# A nanobody against the helical face of Nitrobacter ClpS

This site on ClpS, the adapter protein of the ATP-dependent Clp protease, poses a problem of mixed chemistry. Its helices expose alanines, methionines and a phenylalanine close to acidic side chains, so a binder has to cover a greasy surface while accommodating the charges around it. Every structure and binding effect described here is predicted by computation, not measured.

Target sequence: MSDIAVKPRTKAENKIERPRLYKVILHNDDFTPREFVVAVLMAEFNMTDGQAHKVMITADRLGSCVVGVFARDIAETKATRATDAGRSMGFPLLFTTEPEE

Starting nanobody: QVQLQESGGGLVQAGGSLRLSCAGSGRTSILIYMAWFRQAPGKEREFVSSIFLSSGRTVYRDSVKGRFTIARDNAANAVYLQMNSLKPEDTAVYYCAALGTPGVPVYWGQGTQVTVSS

Structure prediction before any mutation:
């Protein structure tokens, strides 16, 4: 099952502060094969082939690319799994998280 | 819940050919990407070739480009590595690996020895 990104609640809901959202960020490297990056993006982030290629190209050009925004625990889990998939195949693939604000 | 088994390794003279097979069993429908790696004695495991199972797109390590061909056979749940013009430098244990979905599970085979004599 794919995870669902958390959306902001309206101000009319209880005065409970919403959980902080976190970006997941793909970092460029010169060693991870492009098709493996595409495969991880499709598998972990539910991207289409075209979306995954655009993200890969963006990271190549700019050094990094945001791949999704999630609640903290979900973002950290996804970044860790994607990074570990690369590591277990011997690639320096890196996904990190940071607060969306 | 996916098992990978390599076969087709052996001893061959330089300039010769071998065909490696990686047979998948279990829930192979979750797999989206398969790759070959190799490890020579005293060296780090290194990438050789990979294939994206839906599109058939392939990647090769530069040193094997033009000599090795990766191919899939979806009916057999298998991936092959055709290795031509083998060199002593290609001597290694060859491992099959696969990546699946969801959750990005990674699977490894047990390896098959390839030895290229001069």

Numbering runs sequentially along each chain rather than following an antibody scheme. Target residues are labelled ClpS, and all others belong to the nanobody. Each round mutates the parent, the best design so far.

## CDR1 and CDR3 on the helices

Round 1 pairs Tyr33Arg + Leu99Tyr, and computed binding drops sharply. In the parent, Tyr33 of CDR1 lies against ClpS Glu35, Phe36 and Ala39, while Leu99 of CDR3 meets ClpS Phe36. The variant cannot be placed reliably, perhaps because charge and extra bulk disturb this largely nonpolar patch.

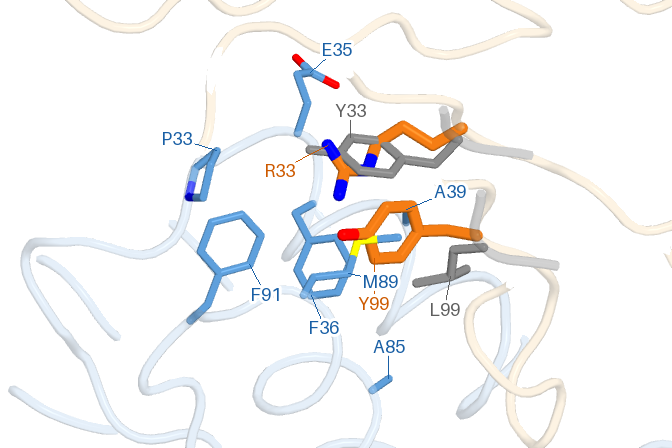
Tyr33Arg + Leu99Tyr overlaid on the parent's pose near ClpS Phe36, with old side chains gray, new ones orange and target residues blue. These views use one predicted model apiece and draw its polar contacts as dashes; the discussion ignores those that don't recur across predictions.

In round 2, Ile32Tyr + Val104Lys is predicted to bind far worse. Ile32 of CDR1 covers ClpS Ala39 and Ala43, and Val104 of CDR3 sits against ClpS Ala43, Glu44 and Ala85. The new pose is uncertain, but both replacements are longer and more polar, which may suit these alanines poorly.

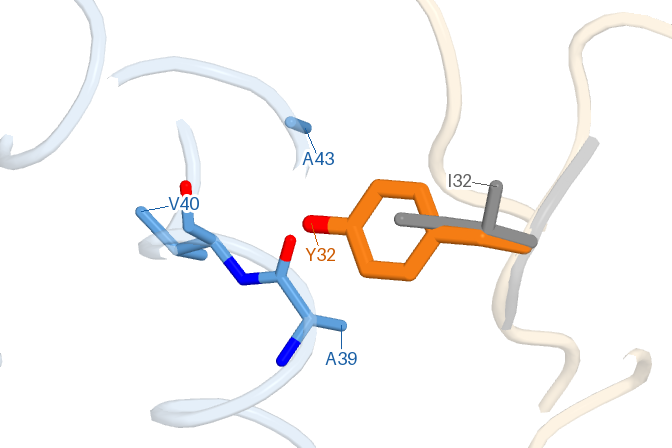
Ile32Tyr superposed on the parent's pose beside ClpS Ala39, Val40 and Ala43.

Round 3, Tyr33Phe + Arg57Phe + Leu99Gln, brings a large predicted loss. No dependable binding mode emerges. Arg57 of CDR2 forms salt bridges with ClpS Glu35 and Asp49 in the parent, which phenylalanine cannot do, and glutamine puts a polar group where leucine meets ClpS Phe36.

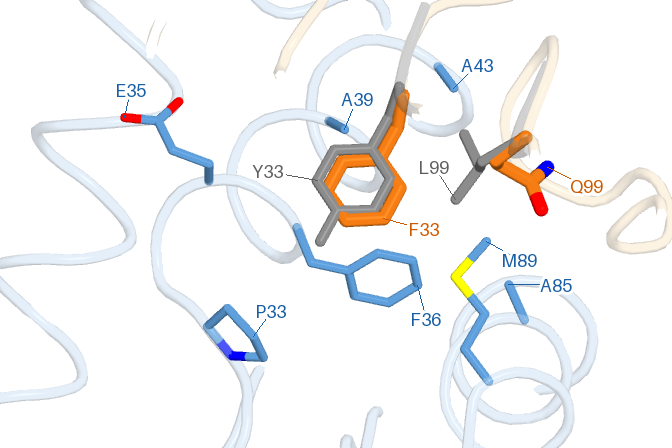
Tyr33Phe + Leu99Gln set onto the parent's pose around ClpS Glu35, Phe36 and Ala39.

## The acidic patch and the flanking loops

With Arg57Ile + Pro102Thr in round 4, computed binding goes down. Ile57 still touches ClpS Glu35 but forms neither salt bridge, and Thr102 in CDR3 only grazes ClpS Ala43, where proline has no lasting contact. The hydrogen bonds from Thr101 and Trp108 to the backbone of ClpS Ala43 and Ser88, respectively, also disappear. The missing charge is one plausible cause.

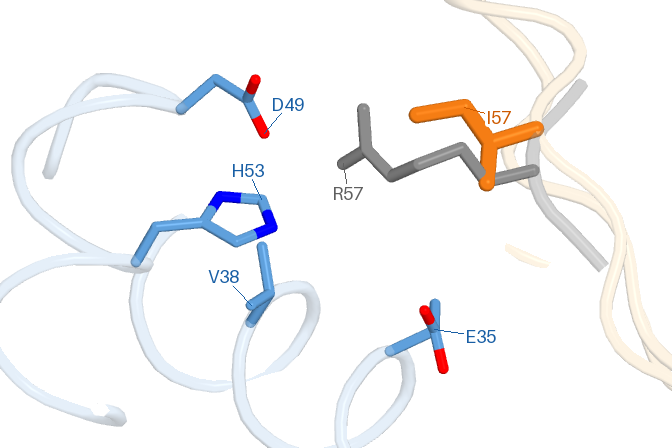
Arg57Ile beside ClpS Glu35 and Asp49.

Round 5 tries Arg57Tyr + Gly103Asn + Val104Tyr, for a steep predicted loss. The arginine's charge goes, and CDR3 gains bulk at Val104 and at Gly103, which skims ClpS Glu44 and Arg81 in the parent. Without a trustworthy pose, these effects cannot be separated.

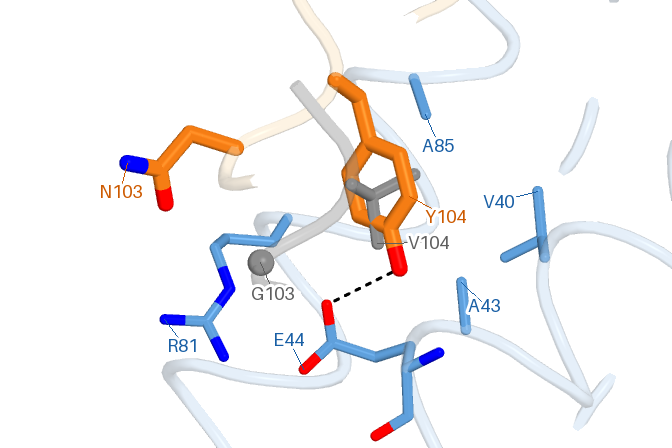
Gly103Asn + Val104Tyr near ClpS Ala43, Glu44 and Arg81.

Ile32Lys + Tyr33Phe, in round 6, is predicted to bind much worse. Lys32 makes no stable contact in place of isoleucine's two alanines. Phe33 keeps ClpS Phe36 but trades ClpS Glu35 and Ala39 for Met89 and Phe91, and Thr101 loses its hydrogen bond. CDR1 thus appears to lose its hold around ClpS Ala39.

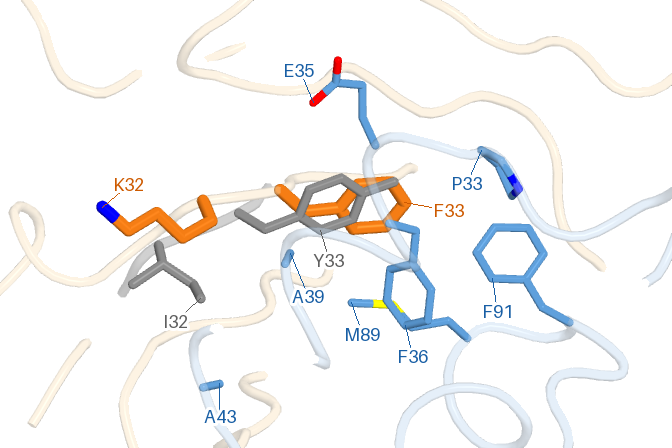
Ile32Lys + Tyr33Phe with ClpS Phe36, Ala39, Met89 and Phe91.

Round 7 combines Tyr33Val + Arg57Tyr, and computed binding falls a long way. The pose is unresolved. Valine may be too short to cover what Tyr33 does, and tyrosine offers no positive charge to ClpS Glu35 and Asp49.

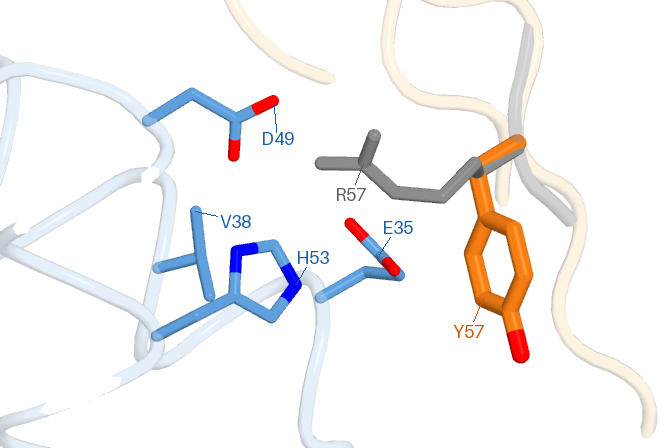
Arg57Tyr laid over the parent's pose by ClpS Glu35 and Asp49.

## CDR2 and the rim near ClpS Glu44

In round 8, Phe52Gly + Val59Ala gives a large predicted gain and becomes the parent. Both mutations shrink CDR2 side chains. Phe52 had rested on ClpS Met42, whereas Gly52 just brushes ClpS Glu35, and Ala59 gives up valine's contact with that glutamate. The Thr101 and Trp108 hydrogen bonds go too. These lost contacts do not explain the gain, though relief of crowding might.

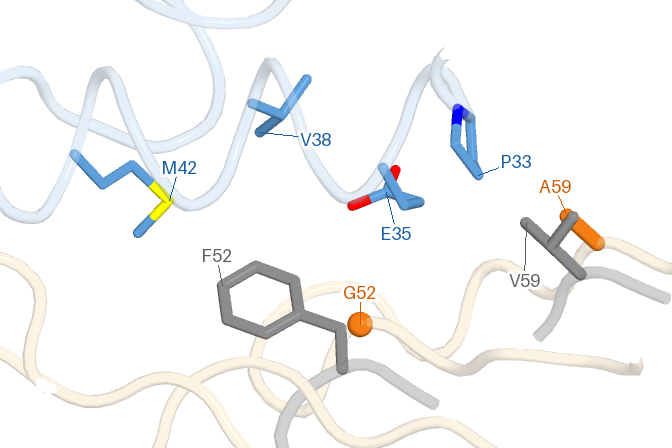
Phe52Gly + Val59Ala near ClpS Glu35, Val38 and Met42.

Round 9, Tyr33Leu + Val104His, is predicted to bind far worse. In this parent, Tyr33 also reaches ClpS Met89, and Val104 lies against ClpS Val40, Glu44 and Ala85. The variant has no reliable pose to show which change matters.

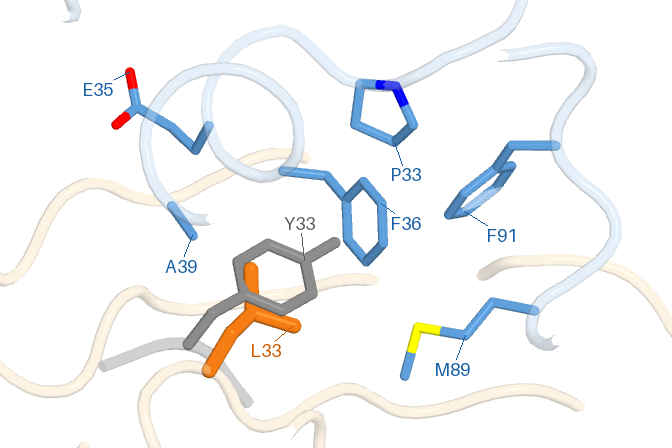
Tyr33Leu among ClpS Glu35, Phe36, Ala39 and Met89.

Gly103Trp + Val104His yields a predicted loss in round 10. Unlike glycine, Trp103 presses against ClpS Glu44 and Arg81. His104 hydrogen bonds to ClpS Glu44 and adds ClpS Ala43 and Arg81 but leaves ClpS Val40, while Val106 loses ClpS Ala85. The added rim contacts may come at the expense of nonpolar packing nearby.

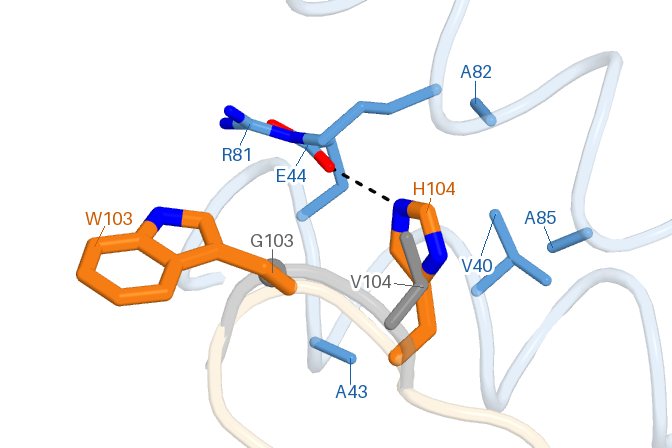
Gly103Trp + Val104His against ClpS Glu44, Arg81 and Ala85.

## Around ClpS Ala39 and Asp49

Round 11 introduces Ile32Leu + Leu99Arg, and computed binding plunges. The variant finds no convincing pose. The change at 32 is conservative, so the likelier problem is a charge where Leu99 contacts ClpS Phe36 and Ala39.

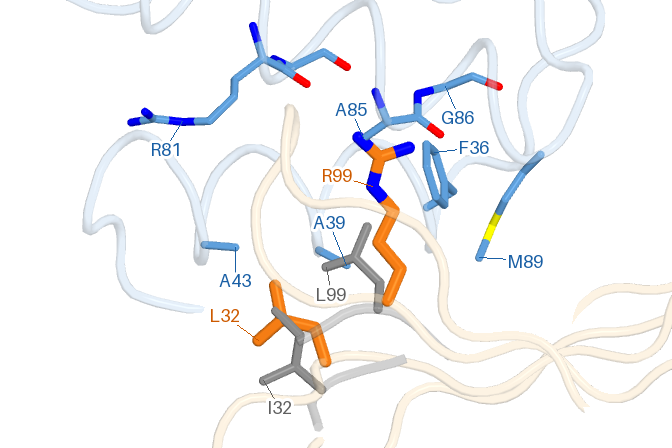
Ile32Leu + Leu99Arg mapped onto the parent's pose near ClpS Phe36, Ala39 and Ala43.

For Ser54Lys + Arg57Asn + Leu99Lys in round 12, the predicted loss is large and the placement uncertain. Ser54 of CDR2 only skirts ClpS Met42 in the parent. A lysine there evidently does not offset removing the arginine and again charging position 99.

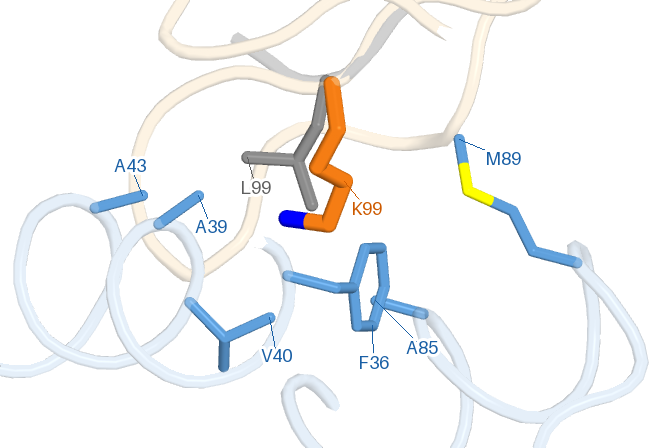
Leu99Lys overlaid on the parent's pose beside ClpS Phe36, Ala39 and Val40.

Round 13, Ser55Asp + Arg57Tyr, is predicted to bind much worse. Ser55 of CDR2 lies at the edge of ClpS Glu35 and Asp49. No firm pose results, but adding an acid here while removing the arginine would be expected to cause repulsion.

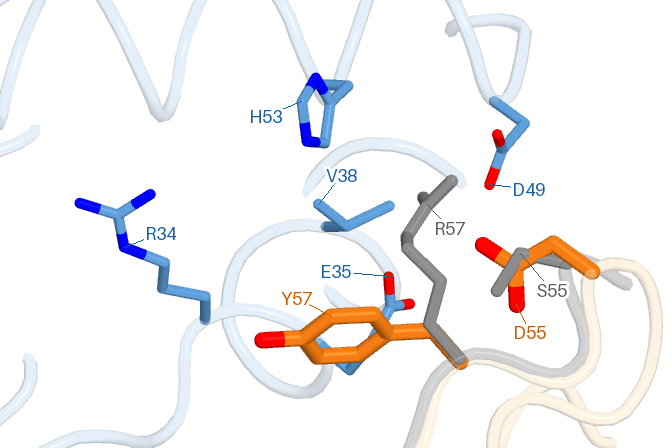
Ser55Asp + Arg57Tyr superposed on the parent's pose facing ClpS Glu35 and Asp49.

Computed binding for round 14, Ile32Val + Tyr33Arg, goes far down, again without a settled pose. Valine trims the side chain over ClpS Ala39 and Ala43. Arginine at 33 could in principle pair with ClpS Glu35, but the neighboring ClpS Phe36 and Ala39 probably make a poor setting for it.

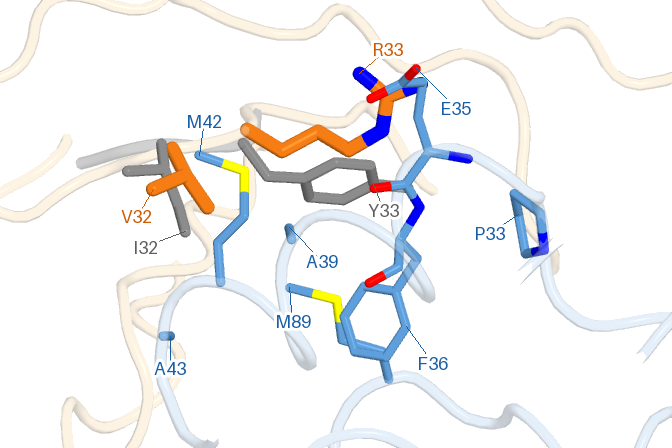
Ile32Val + Tyr33Arg set onto the parent's pose by ClpS Glu35, Phe36 and Ala39.

## The CDR1 and CDR2 junction

In round 15, Tyr33Leu + Gly52Leu is predicted to bind better and is carried forward. Leu33 keeps ClpS Phe36 and Ala39 while releasing ClpS Glu35 and Met89. Leu52 reaches ClpS Val38 and Ala39, which glycine does not. Ile32 gains ClpS Met42, Ser54 hydrogen bonds to ClpS Asp49 and the Thr101 hydrogen bond returns, although Arg57 loses its salt bridge to ClpS Glu35. The leucines may fit well as a pair, and the contrast with round 9 suggests that Leu33's effect depends on the accompanying mutation.

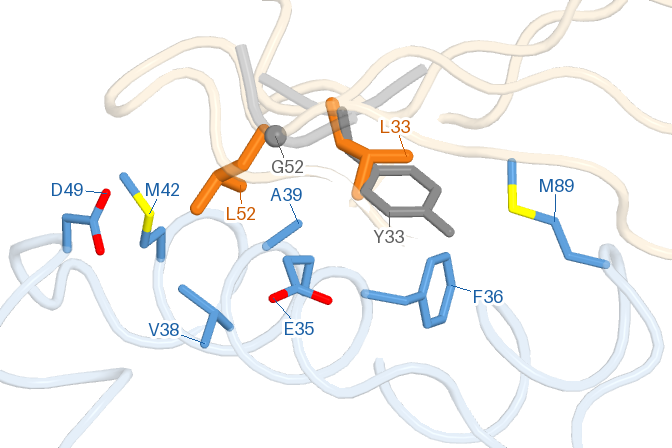
Tyr33Leu + Gly52Leu around ClpS Phe36, Val38 and Ala39.

Round 16 tests Ser50Asn + Leu52Arg + Leu99Met, and the predicted loss is large. Asn50 in CDR2 lightly touches ClpS Pro33 and Phe36 as well as serine's ClpS Glu35. Arg52 swaps leucine's nonpolar contacts for salt bridges to ClpS Glu35 and Asp49, and Met99 exchanges ClpS Ala39 for Val40. Ala59 and Pro102 pick up contacts, but Ile32 loses ClpS Met42 and the Ser54 and Thr101 hydrogen bonds break. The new salt bridges seem a poor trade for the lost packing and hydrogen bonds.

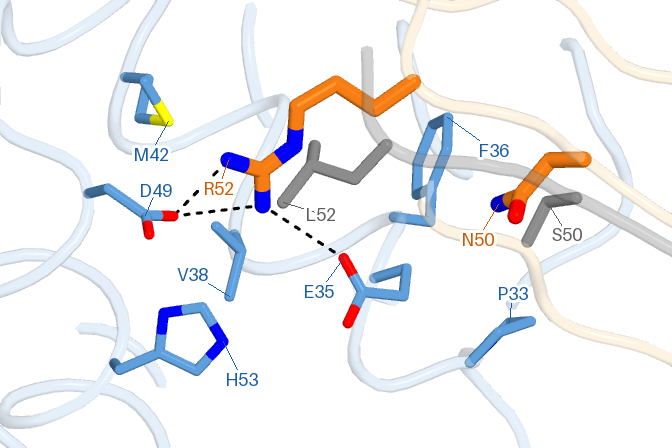
Ser50Asn + Leu52Arg near ClpS Glu35, Val38 and Asp49.

With Ser50Asn + Thr58Gln + Val104Pro in round 17, computed binding goes up, making this the parent. Asn50 makes the same light contacts as in round 16, and Gln58 in CDR2, like threonine, only grazes ClpS Glu35. Pro104 keeps ClpS Ala43 and Glu44 and swaps ClpS Ala85 for Arg81. Elsewhere, Leu33 and the Arg57 salt bridge regain ClpS Glu35, and Leu99 adds ClpS Val40. Proline may steady CDR3, though no mutation is isolated.

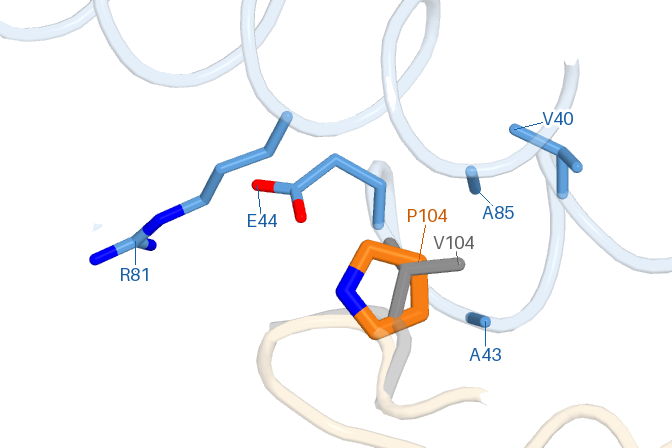
Val104Pro beside ClpS Ala43, Glu44 and Arg81.

Leu33Asp + Leu52Tyr, in round 18, is predicted to bind far worse and cannot be positioned with confidence. Aspartate puts an acid beside ClpS Glu35 and Phe36. Tyrosine may crowd the spot where Leu52 now meets ClpS Val38, Ala39 and Met42.

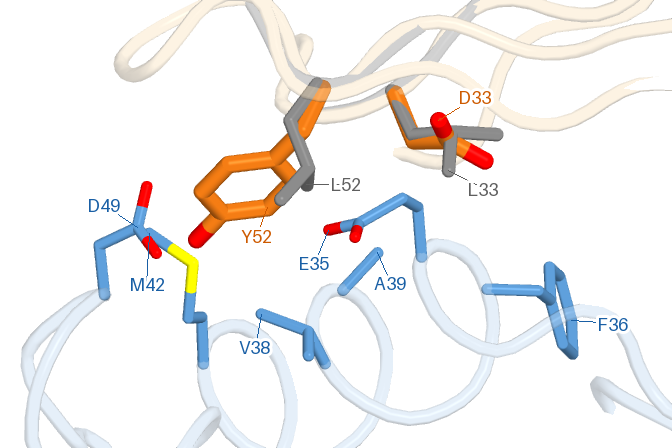
Leu33Asp + Leu52Tyr laid over the parent's pose near ClpS Glu35, Phe36 and Val38.

Round 19, Ile32Val + Arg57Thr, gives a predicted loss. Val32 retains isoleucine's contacts with ClpS Ala39 and Met42, whereas Thr57 touches ClpS Glu35 without either salt bridge. That points to the missing arginine as the likelier cause.

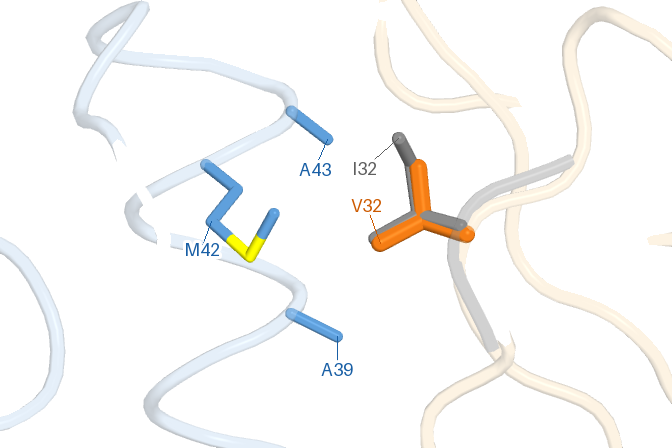
Ile32Val next to ClpS Ala39, Met42 and Ala43.

## What the ClpS surface favors

The best design comes from round 17 and carries Tyr33Leu + Ser50Asn + Phe52Leu + Thr58Gln + Val59Ala + Val104Pro. It is predicted to bind far better than the starting nanobody, with a confidently modelled interface.

Final nanobody: QVQLQESGGGLVQAGGSLRLSCAGSGRTSILILMAWFRQAPGKEREFVSNILLSSGRQAYRDSVKGRFTIARDNAANAVYLQMNSLKPEDTAVYYCAALGTPGPPVYWGQGTQVTVSS

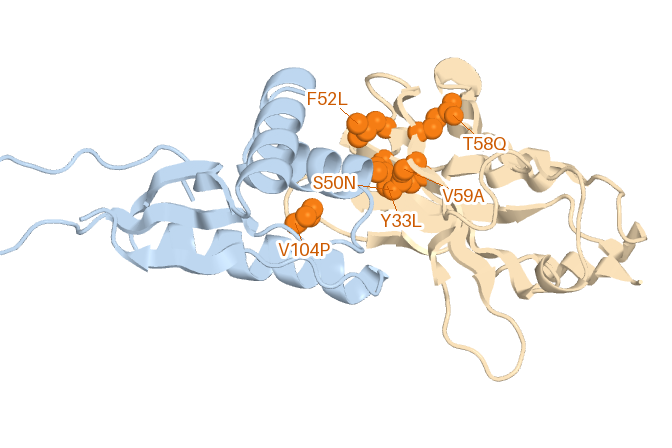
The final complex, with ClpS pale blue, the nanobody pale orange and side chains that differ from the start as orange spheres.

The predictions favor medium-sized aliphatic side chains at the center: Ile32, Leu33, Leu52 and Leu99 surround ClpS Ala39 and between them cover ClpS Phe36, Val38, Val40 and Met42. Framework Phe37, Phe47 and Trp108, with Val106 of CDR3, extend this cover to ClpS Pro33, Met89 and Phe91, although none of them is varied.

At the acidic edge, the predictions favor Arg57 facing ClpS Glu35 and Asp49, with Ser54 and Ser55 hydrogen bonding to the aspartate. Every variant lacking this arginine fares worse, though always alongside other mutations. In CDR3, Thr101 hydrogen bonds to the backbone of ClpS Ala43, and a compact valine or proline suits position 104.

The changes to avoid, as far as combined mutations can show, are charges at 32, 33, 52 or 99, an acid at 55, aromatic bulk at 52 and large side chains at 103 or 104.